The target was a bacterial class I SAM-dependent methyltransferase.

Target sequence: DLEKYKDSFDILYLEGGILHYFNDIDKFMAILFLILKSGGKMILSDYHPIKRCIGSDLKYTPNYFDSEFHNGELAYKQYFEKSEQQKFPDVCIRHYTLSEIINSVLNAGFTLNSFDEHRGWNNENIPWEFTILAMK

Starting binder sequence: MYIAYDDEGNRILFIKYLAQLQMLLSAAIDLGFDTEGLYKKEFPDSTEEDQKEALELFRLIKENV

This is the structural model for those sequences.
């Protein structure tokens, strides 16, 4: 019943490394387009795909084009009793290239207003995060 | 994921670094665990209705994506 949420928000604000929890980025962006009002804005900031490929030792891991689904552990389980913690399932993670991210925004129908890349605090010569400003 | 409003009354959907928490809360509800205290701690500025709506929307997105 996603239609219930059609044109429901003036602003969508995404940040903090969330894209990899959505296993079909084209469908995800199509949903975001549906629920944003006409004239609304999307602000999308996330970890840069290059950042994932470079470790703290500045060595490149050749995993940029890895489109496989991977298992991840749910964070924050410590808020529950220890007996409950072990019942939580793993989550499925899919990493995306920059082109997949940008094209998913365009293919959903957004107007892309800007794309910016940002350094991290310890990796000045590595793109750490990006920010997309888009409109419906 | 949570719903908030700015000073102009714009309705904002936040999908932030706490998306991991939303996935945890969704799994906890499916398992029958108590989530009320955790929701209030992590999203103190959202009403109960907005918290419910945000979780419902998150679960619908996850079902379709």
């Amino acid at each position: 019943d996603l239609e219930k949420y059609k044109d429901s928000f003036d602003i969508l604000y995404l940040e903090g490394g969330i894209l990899h929890y959505f296993n079909d980025i084209d469908k995800f962006m199509a949903i975001l387009f549906l629920i944003l009002k006409s004239g609304g804005k999307m602000i999308l900031s996330d970890y840069h795909p290059i950042k994932r490929c470079i470790g703290s030792d500045l060595k490149y891991t050749p995993n940029y084009f890895d489109s496989e689904f991977h298992n991840g552990e749910l964070a924050y389980k410590q808020y529950f009793e220890k007996s409950e913690q072990q019942k939580f399932p793993d989550v499925c993670i899919r990493h995306y290239t920059l082109s997949e991210i940008i094209n998913s925004v365009l293919n959903a129908g957004f107007t892309l207003n800007s794309f910016d890349e940002h350094r991290g605090w310890n990796n000045e010569n590595i793109p750490w995060e990006f920010t997309i400003l888009a409109m419906k | 994921m949570y719903i908030a409003y700015d000073d102009e009354g714009n309705r904002i959907l936040f999908i932030k670094y706490l998306a991991q928490l939303q996935m945890l809360l969704s799994a906890a509800i499916d398992l029958g665990f108590d989530t009320e205290g955790l929701y209030k701690k992590e999203f103190p500025d959202s009403t109960e209705e907005d918290q419910k709506e945000a979780l419902e929307l998150f679960r619908l997105i996850k079902e379709n994506v």

All structures and effects described here were computed from a model, and none was verified by experiment.

## Positions 17 and 33

Changing the binder from Y to K at position 17 and from F to Y at position 33 was expected to neither help nor hurt. K17 lost the backbone hydrogen bond to target E15 and only grazed target G16. Y33 stayed against target F80, E84 and F88, giving up K87 while adding a hydrogen bond to E84. The gains and losses may have cancelled, and the starting design remained the parent sequence.

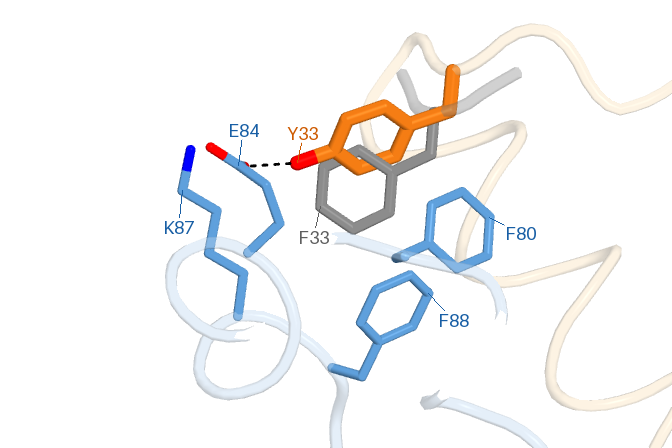
F to Y at binder position 33, with the old side chain in gray, the new one in orange, and target F80, E84, K87 and F88 in blue. Throughout, dashed lines are the polar contacts of just the one model drawn; some don't hold up in repeat predictions, and the text doesn't count them.

## Positions 28 and 56

A variant with A to M at position 28 and E to V at position 56 left predicted stability about the same and was not kept. Methionine reached only the target residues that alanine already touched, F80 and F88. Valine could make neither the glutamate's salt bridge to target K4 nor its hydrogen bond to target Y5, suggesting that these polar contacts were dispensable, at least alongside M28.

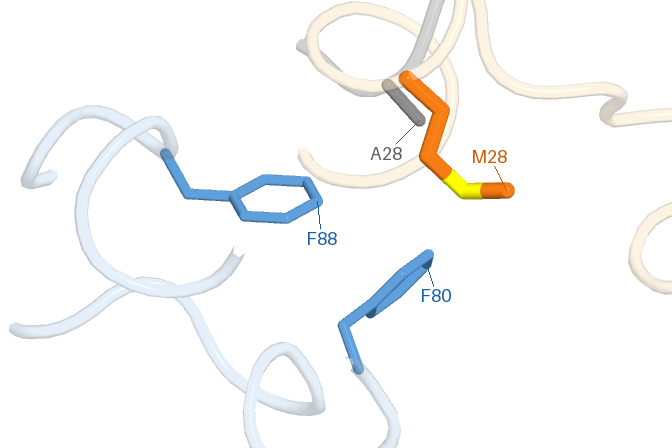
A to M at binder position 28, beside target F80 and F88.

## Position 65

The mutation V to Y at position 65 was predicted to destabilize the complex and was dropped. At the binder's C terminus, valine had rested against target F22, D24, K27 and F28. Tyrosine lay against target N23, D24 and K27 and lost both phenylalanines. Its ring was probably too large for the hydrophobic spot that valine had occupied.

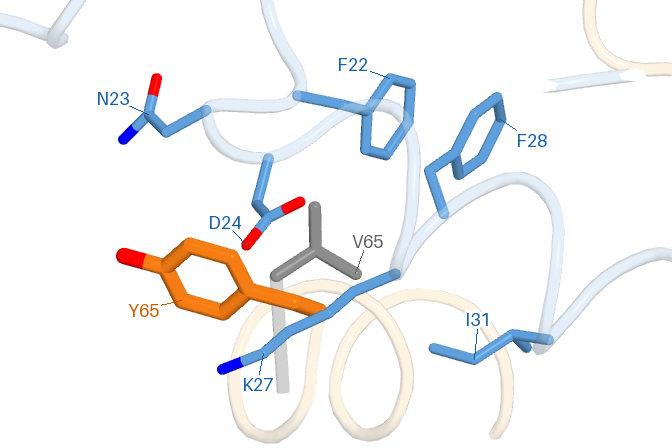
V to Y at binder position 65, with target F22, N23, D24, K27 and F28.

## Position 11

No real effect was predicted for R to K at position 11, so the parent sequence stood. Lysine lost arginine's hydrogen bond to the backbone of target S8, but still touched target F9 and kept the backbone hydrogen bonds to D10 and I11. This binder strand paired with the target through its main chain, which likely made the side chain less important.

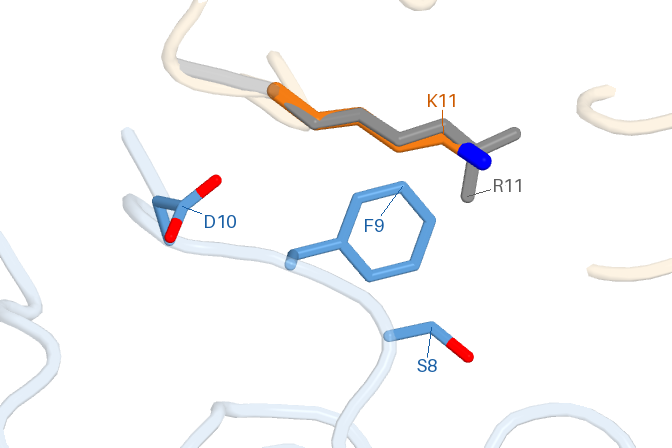
R to K at binder position 11, near target S8, F9 and D10.

## Positions 24 and 31

Together, L to F at position 24 and L to I at position 31 were expected to make little difference, and neither was carried forward. F24 met the same target residues as leucine had: L74, Y76, K77, F80 and F88. I31 likewise stayed against target K87 and F88. The leucines apparently covered this largely hydrophobic surface well enough already.

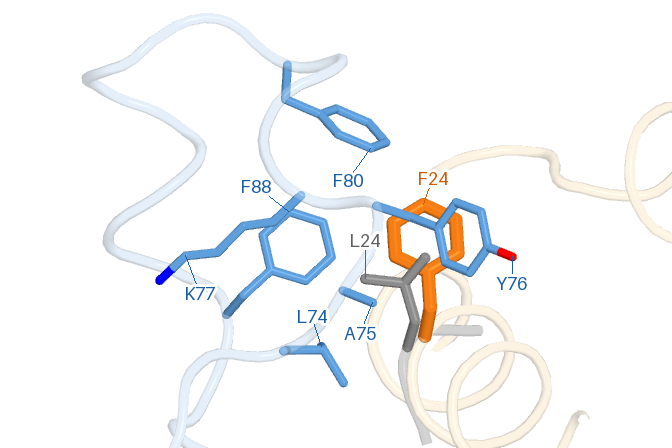
L to F at binder position 24, among target L74, Y76, K77, F80 and F88.

## Positions 27 and 61

The pairing of A to S at position 27 with I to W at position 61 was expected to hurt, and it was discarded. Serine kept target F88 but lost P89. Tryptophan retained target F22, F28 and I31, reached L32 and formed a hydrogen bond to the F28 backbone. Elsewhere, the losses included the hydrogen bond from binder Q20 to target Y21. The bulky ring may have shifted the binder, or polar serine may have suited its nonpolar neighbours poorly; the two effects could not be separated.

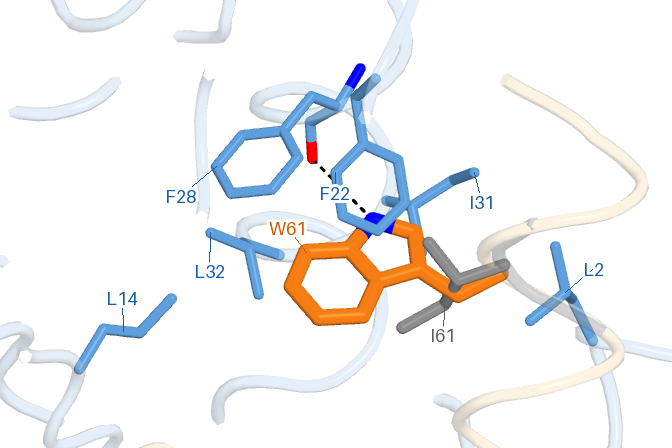
I to W at binder position 61, with target F22, F28, I31 and L32.

## Position 14

With F to L at position 14, the complex was predicted to be about as stable as before, and the parent sequence was retained. Both side chains lay against target Y13, so this strand position did not seem to need an aromatic ring.

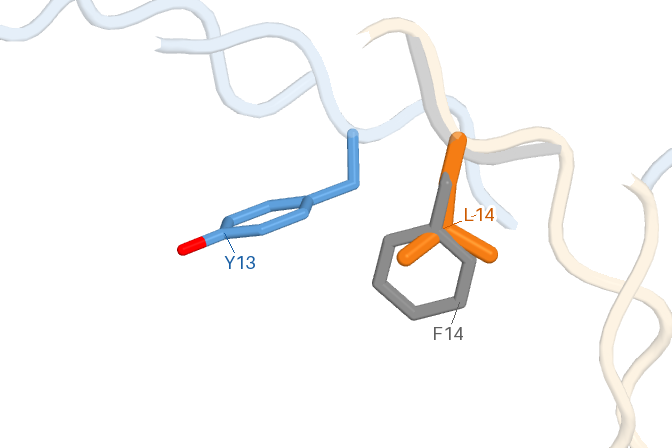
F to L at binder position 14, next to target Y13.

## Position 11 revisited

R to I at position 11 was predicted to be neutral and was not adopted. Like lysine, isoleucine lost the hydrogen bond to target S8 while preserving the strand pairing and the contact with target F9. Even the positive charge therefore appeared optional here.

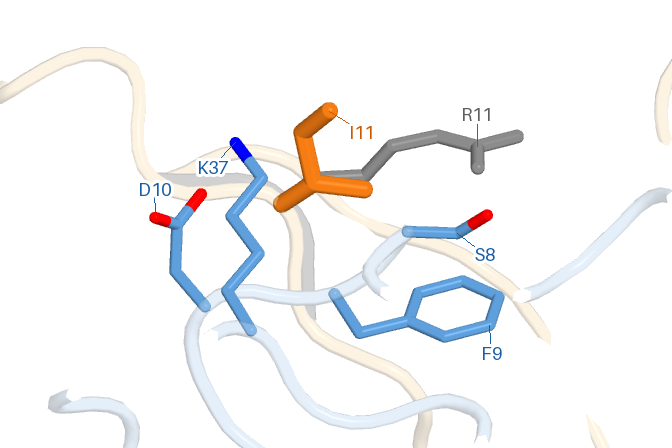
R to I at binder position 11, with target S8, F9, D10 and K37.

## Positions 23 and 62

A variant combining M to F at position 23 with K to M at position 62 was predicted to stabilize the complex, and it became the parent sequence. F23 touched target Y21, L74 and V91, as methionine had, but with a more rigid, aromatic surface. M62 gave up a hydrogen bond to the backbone of target Y21 and stayed against F22, while binder I15 gained contact with target F22 and F28. A better hydrophobic fit around target Y21 and F22 was a plausible cause, though neither mutation was tested alone.

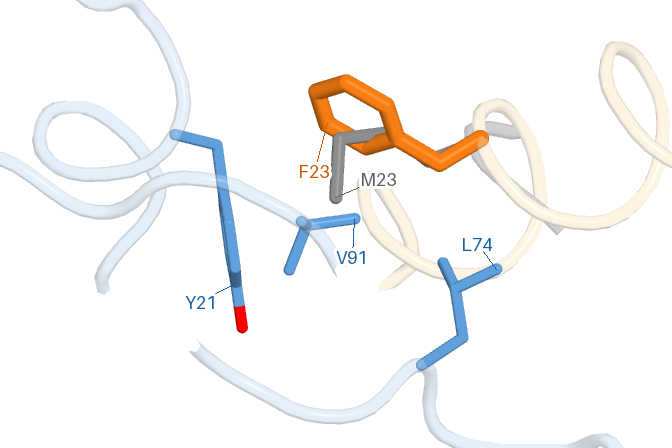
M to F at binder position 23, against target Y21, L74 and V91.

## Position 65 revisited

On the new parent sequence, V to S at position 65 was expected to have little effect, and valine was kept. Serine maintained the contacts with target K27 and F28, and its backbone formed hydrogen bonds with those of target N23 and D24. Set beside the earlier tyrosine, this suggested that the terminus tolerated polarity more readily than bulk.

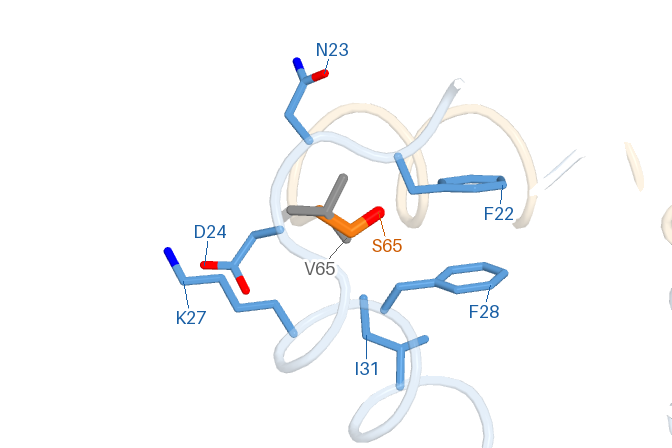
V to S at binder position 65, near target N23, D24, K27 and F28.

## Position 16

The mutation K to D at position 16 was expected to help, and it was carried forward. Lysine had formed a salt bridge with target E15, whereas aspartate placed a negative charge close to that same glutamate. Binder R11 regained its hydrogen bond to target S8, but binder Y17 and A19 loosened from target G16 and I18, respectively. Since like charges normally repel, these contacts did not explain the result.

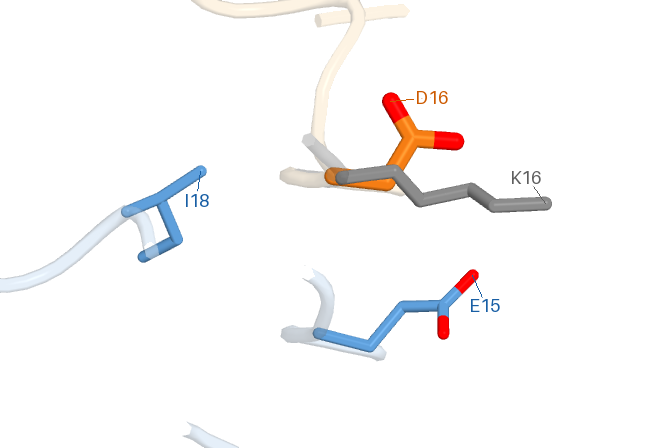
K to D at binder position 16, beside target E15 and I18.

## Position 17

Predicted stability hardly moved with Y to R at position 17, which was set aside. In this parent sequence, tyrosine only skimmed target E15, G16, I18 and Y76, and arginine was similarly detached. There was probably little interaction to lose.

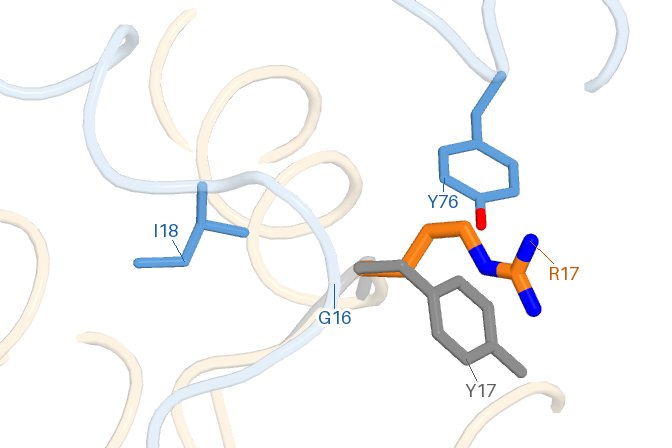
Y to R at binder position 17, with target G16, I18 and Y76.

## Position 33

F to M at position 33 was predicted to neither stabilize nor destabilize the complex, so phenylalanine stayed. Methionine preserved the contacts with target F80, E84, K87 and F88. A flexible hydrophobic chain seemed able to stand in for the ring in this binder loop.

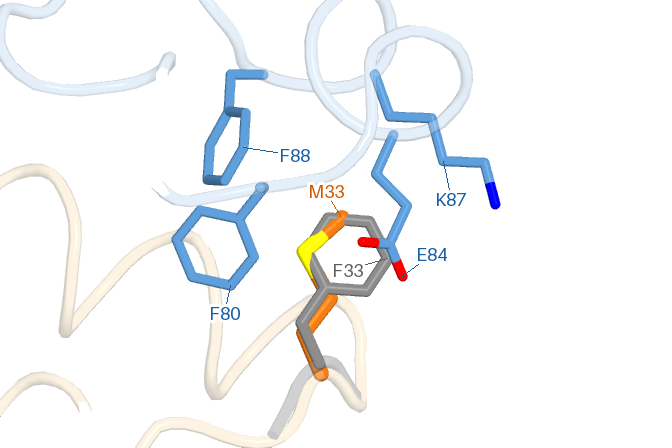
F to M at binder position 33, among target F80, E84, K87 and F88.

## Positions 23 and 57

No net change was expected from F to W at position 23 together with L to M at position 57, and the parent sequence was unchanged. Tryptophan touched target V91 as well as Y21 and L74, while M57 kept leucine's contacts with target Y5 and F9. The site around binder position 23 apparently had room for a larger ring, with no evident benefit in this pairing.

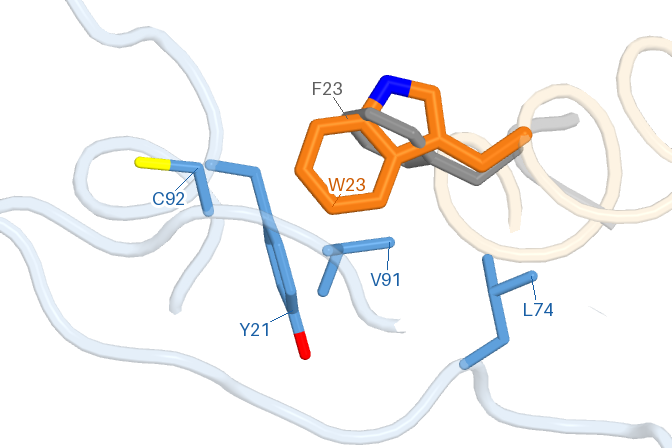
F to W at binder position 23, with target Y21, L74, V91 and C92.

## Position 61

The variant with I to V at position 61 was expected to do about as well as the parent sequence and did not replace it. Although a carbon smaller, valine still reached target F22, F28 and I31. A compact, branched side chain appeared sufficient for this hydrophobic patch.

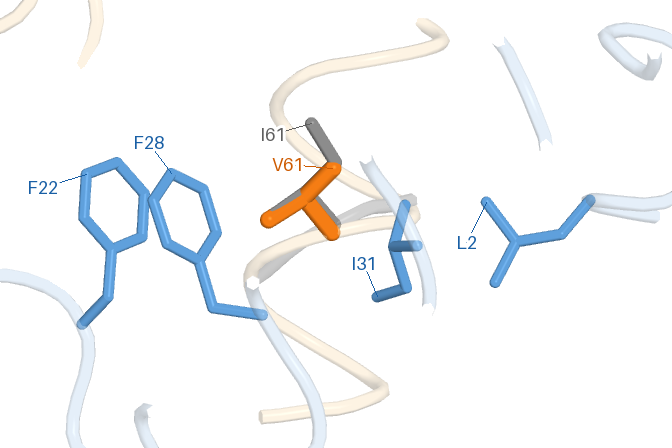
I to V at binder position 61, near target L2, F22, F28 and I31.

## Position 19

A to V at position 19 was predicted to stabilize the complex and joined the parent sequence. Alanine, in the binder's first helix, had scarcely reached target I18, whereas valine sat against it. The added methyl groups likely filled a small gap beside this hydrophobic residue.

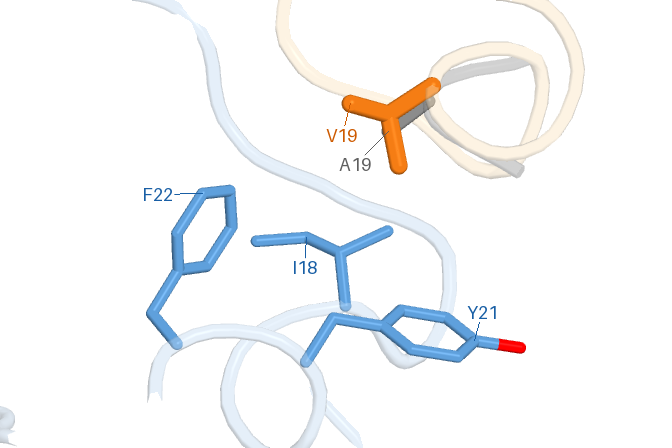
A to V at binder position 19, with target I18, Y21 and F22.

## Positions 31 and 42

Introducing L to N at position 31 and E to P at position 42 was predicted to destabilize the complex, and both mutations were rejected. Asparagine lost leucine's contact with target F88 and only brushed K87. Proline removed the hydrogen bond to target Y79 and may also have disturbed the binder's second helix. Either mutation, or both, could have been responsible.

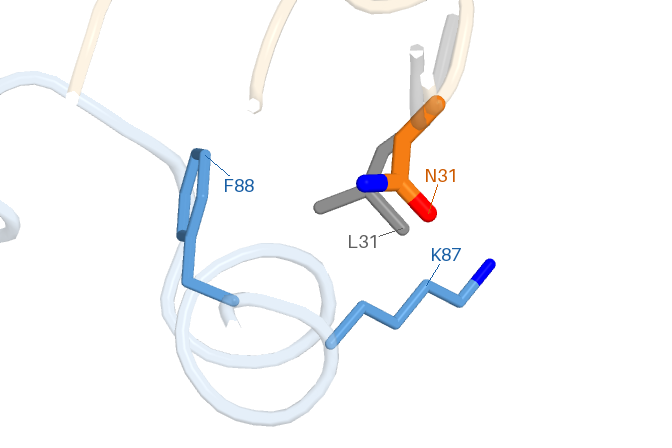
L to N at binder position 31, beside target K87 and F88.

## Position 53

Neither help nor harm was expected from E to N at position 53, which was not kept. Asparagine remained against target Y5 and added hydrogen bonds to it through both side chain and backbone. Such bonds compete with water, which may be why they brought no predicted gain.

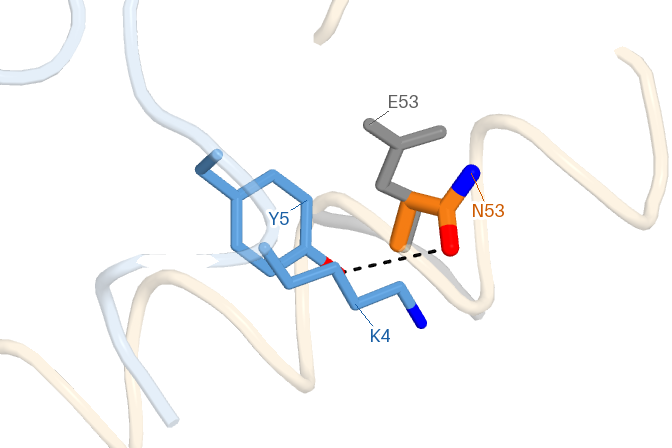
E to N at binder position 53, next to target K4 and Y5.

## Position 33 revisited

On its own, F to Y at position 33 left the predicted stability of the complex essentially unchanged and was not adopted. Tyrosine again touched target F80, E84 and F88 and lost K87, this time without a hydrogen bond to E84. The hydroxyl group seemed to offer nothing dependable.

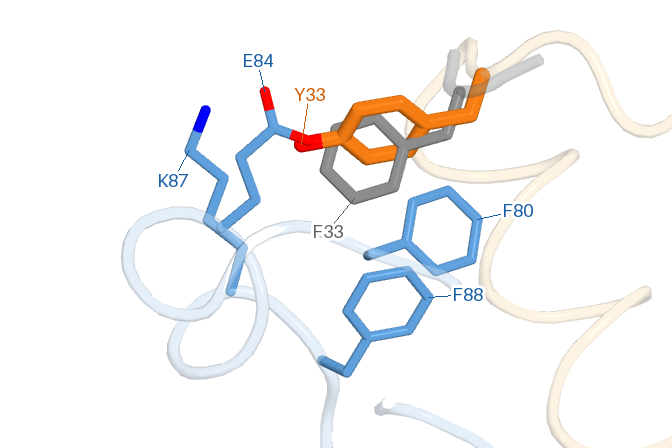
F to Y at binder position 33, with target F80, E84, K87 and F88.

## The resulting design

The best design carried K to D at position 16, A to V at position 19, M to F at position 23 and K to M at position 62. It was predicted to form a far more stable complex than the starting binder, and its interface was modelled with confidence.

Final binder sequence: MYIAYDDEGNRILFIDYLVQLQFLLSAAIDLGFDTEGLYKKEFPDSTEEDQKEALELFRLIMENV

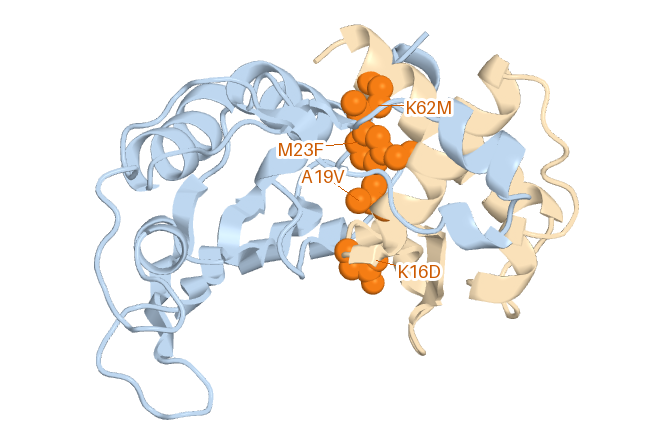
The final complex, with the target in pale blue, the binder in pale orange and the side chains that differ from the start as orange spheres.

## What the predictions favored

The predictions favored a binder that paired a strand with the target and covered the nearby hydrophobic surfaces with helices. Binder positions 11, 13 and 15 supplied backbone hydrogen bonds along target D10 to E15, and the side chains at binder positions 11 and 14 tolerated the replacements tried.

The predicted gains clustered around target E15 to F22. On the binder, they favored valine over alanine at position 19, and an aromatic residue at 23 together with methionine at 62. Aspartate was preferred to lysine at 16, for reasons the contacts left unclear.

Hydrophobic side chains at binder positions 24, 31 and 33 covered the region around target F80 and F88, while isoleucine or valine at 61 suited target F22, F28 and I31. Extra hydrogen bonds at binder positions 53 and 65 brought no predicted advantage. The predictions argued against bulky tyrosine at binder position 65, serine at 27 combined with tryptophan at 61, and asparagine at 31 combined with proline at 42.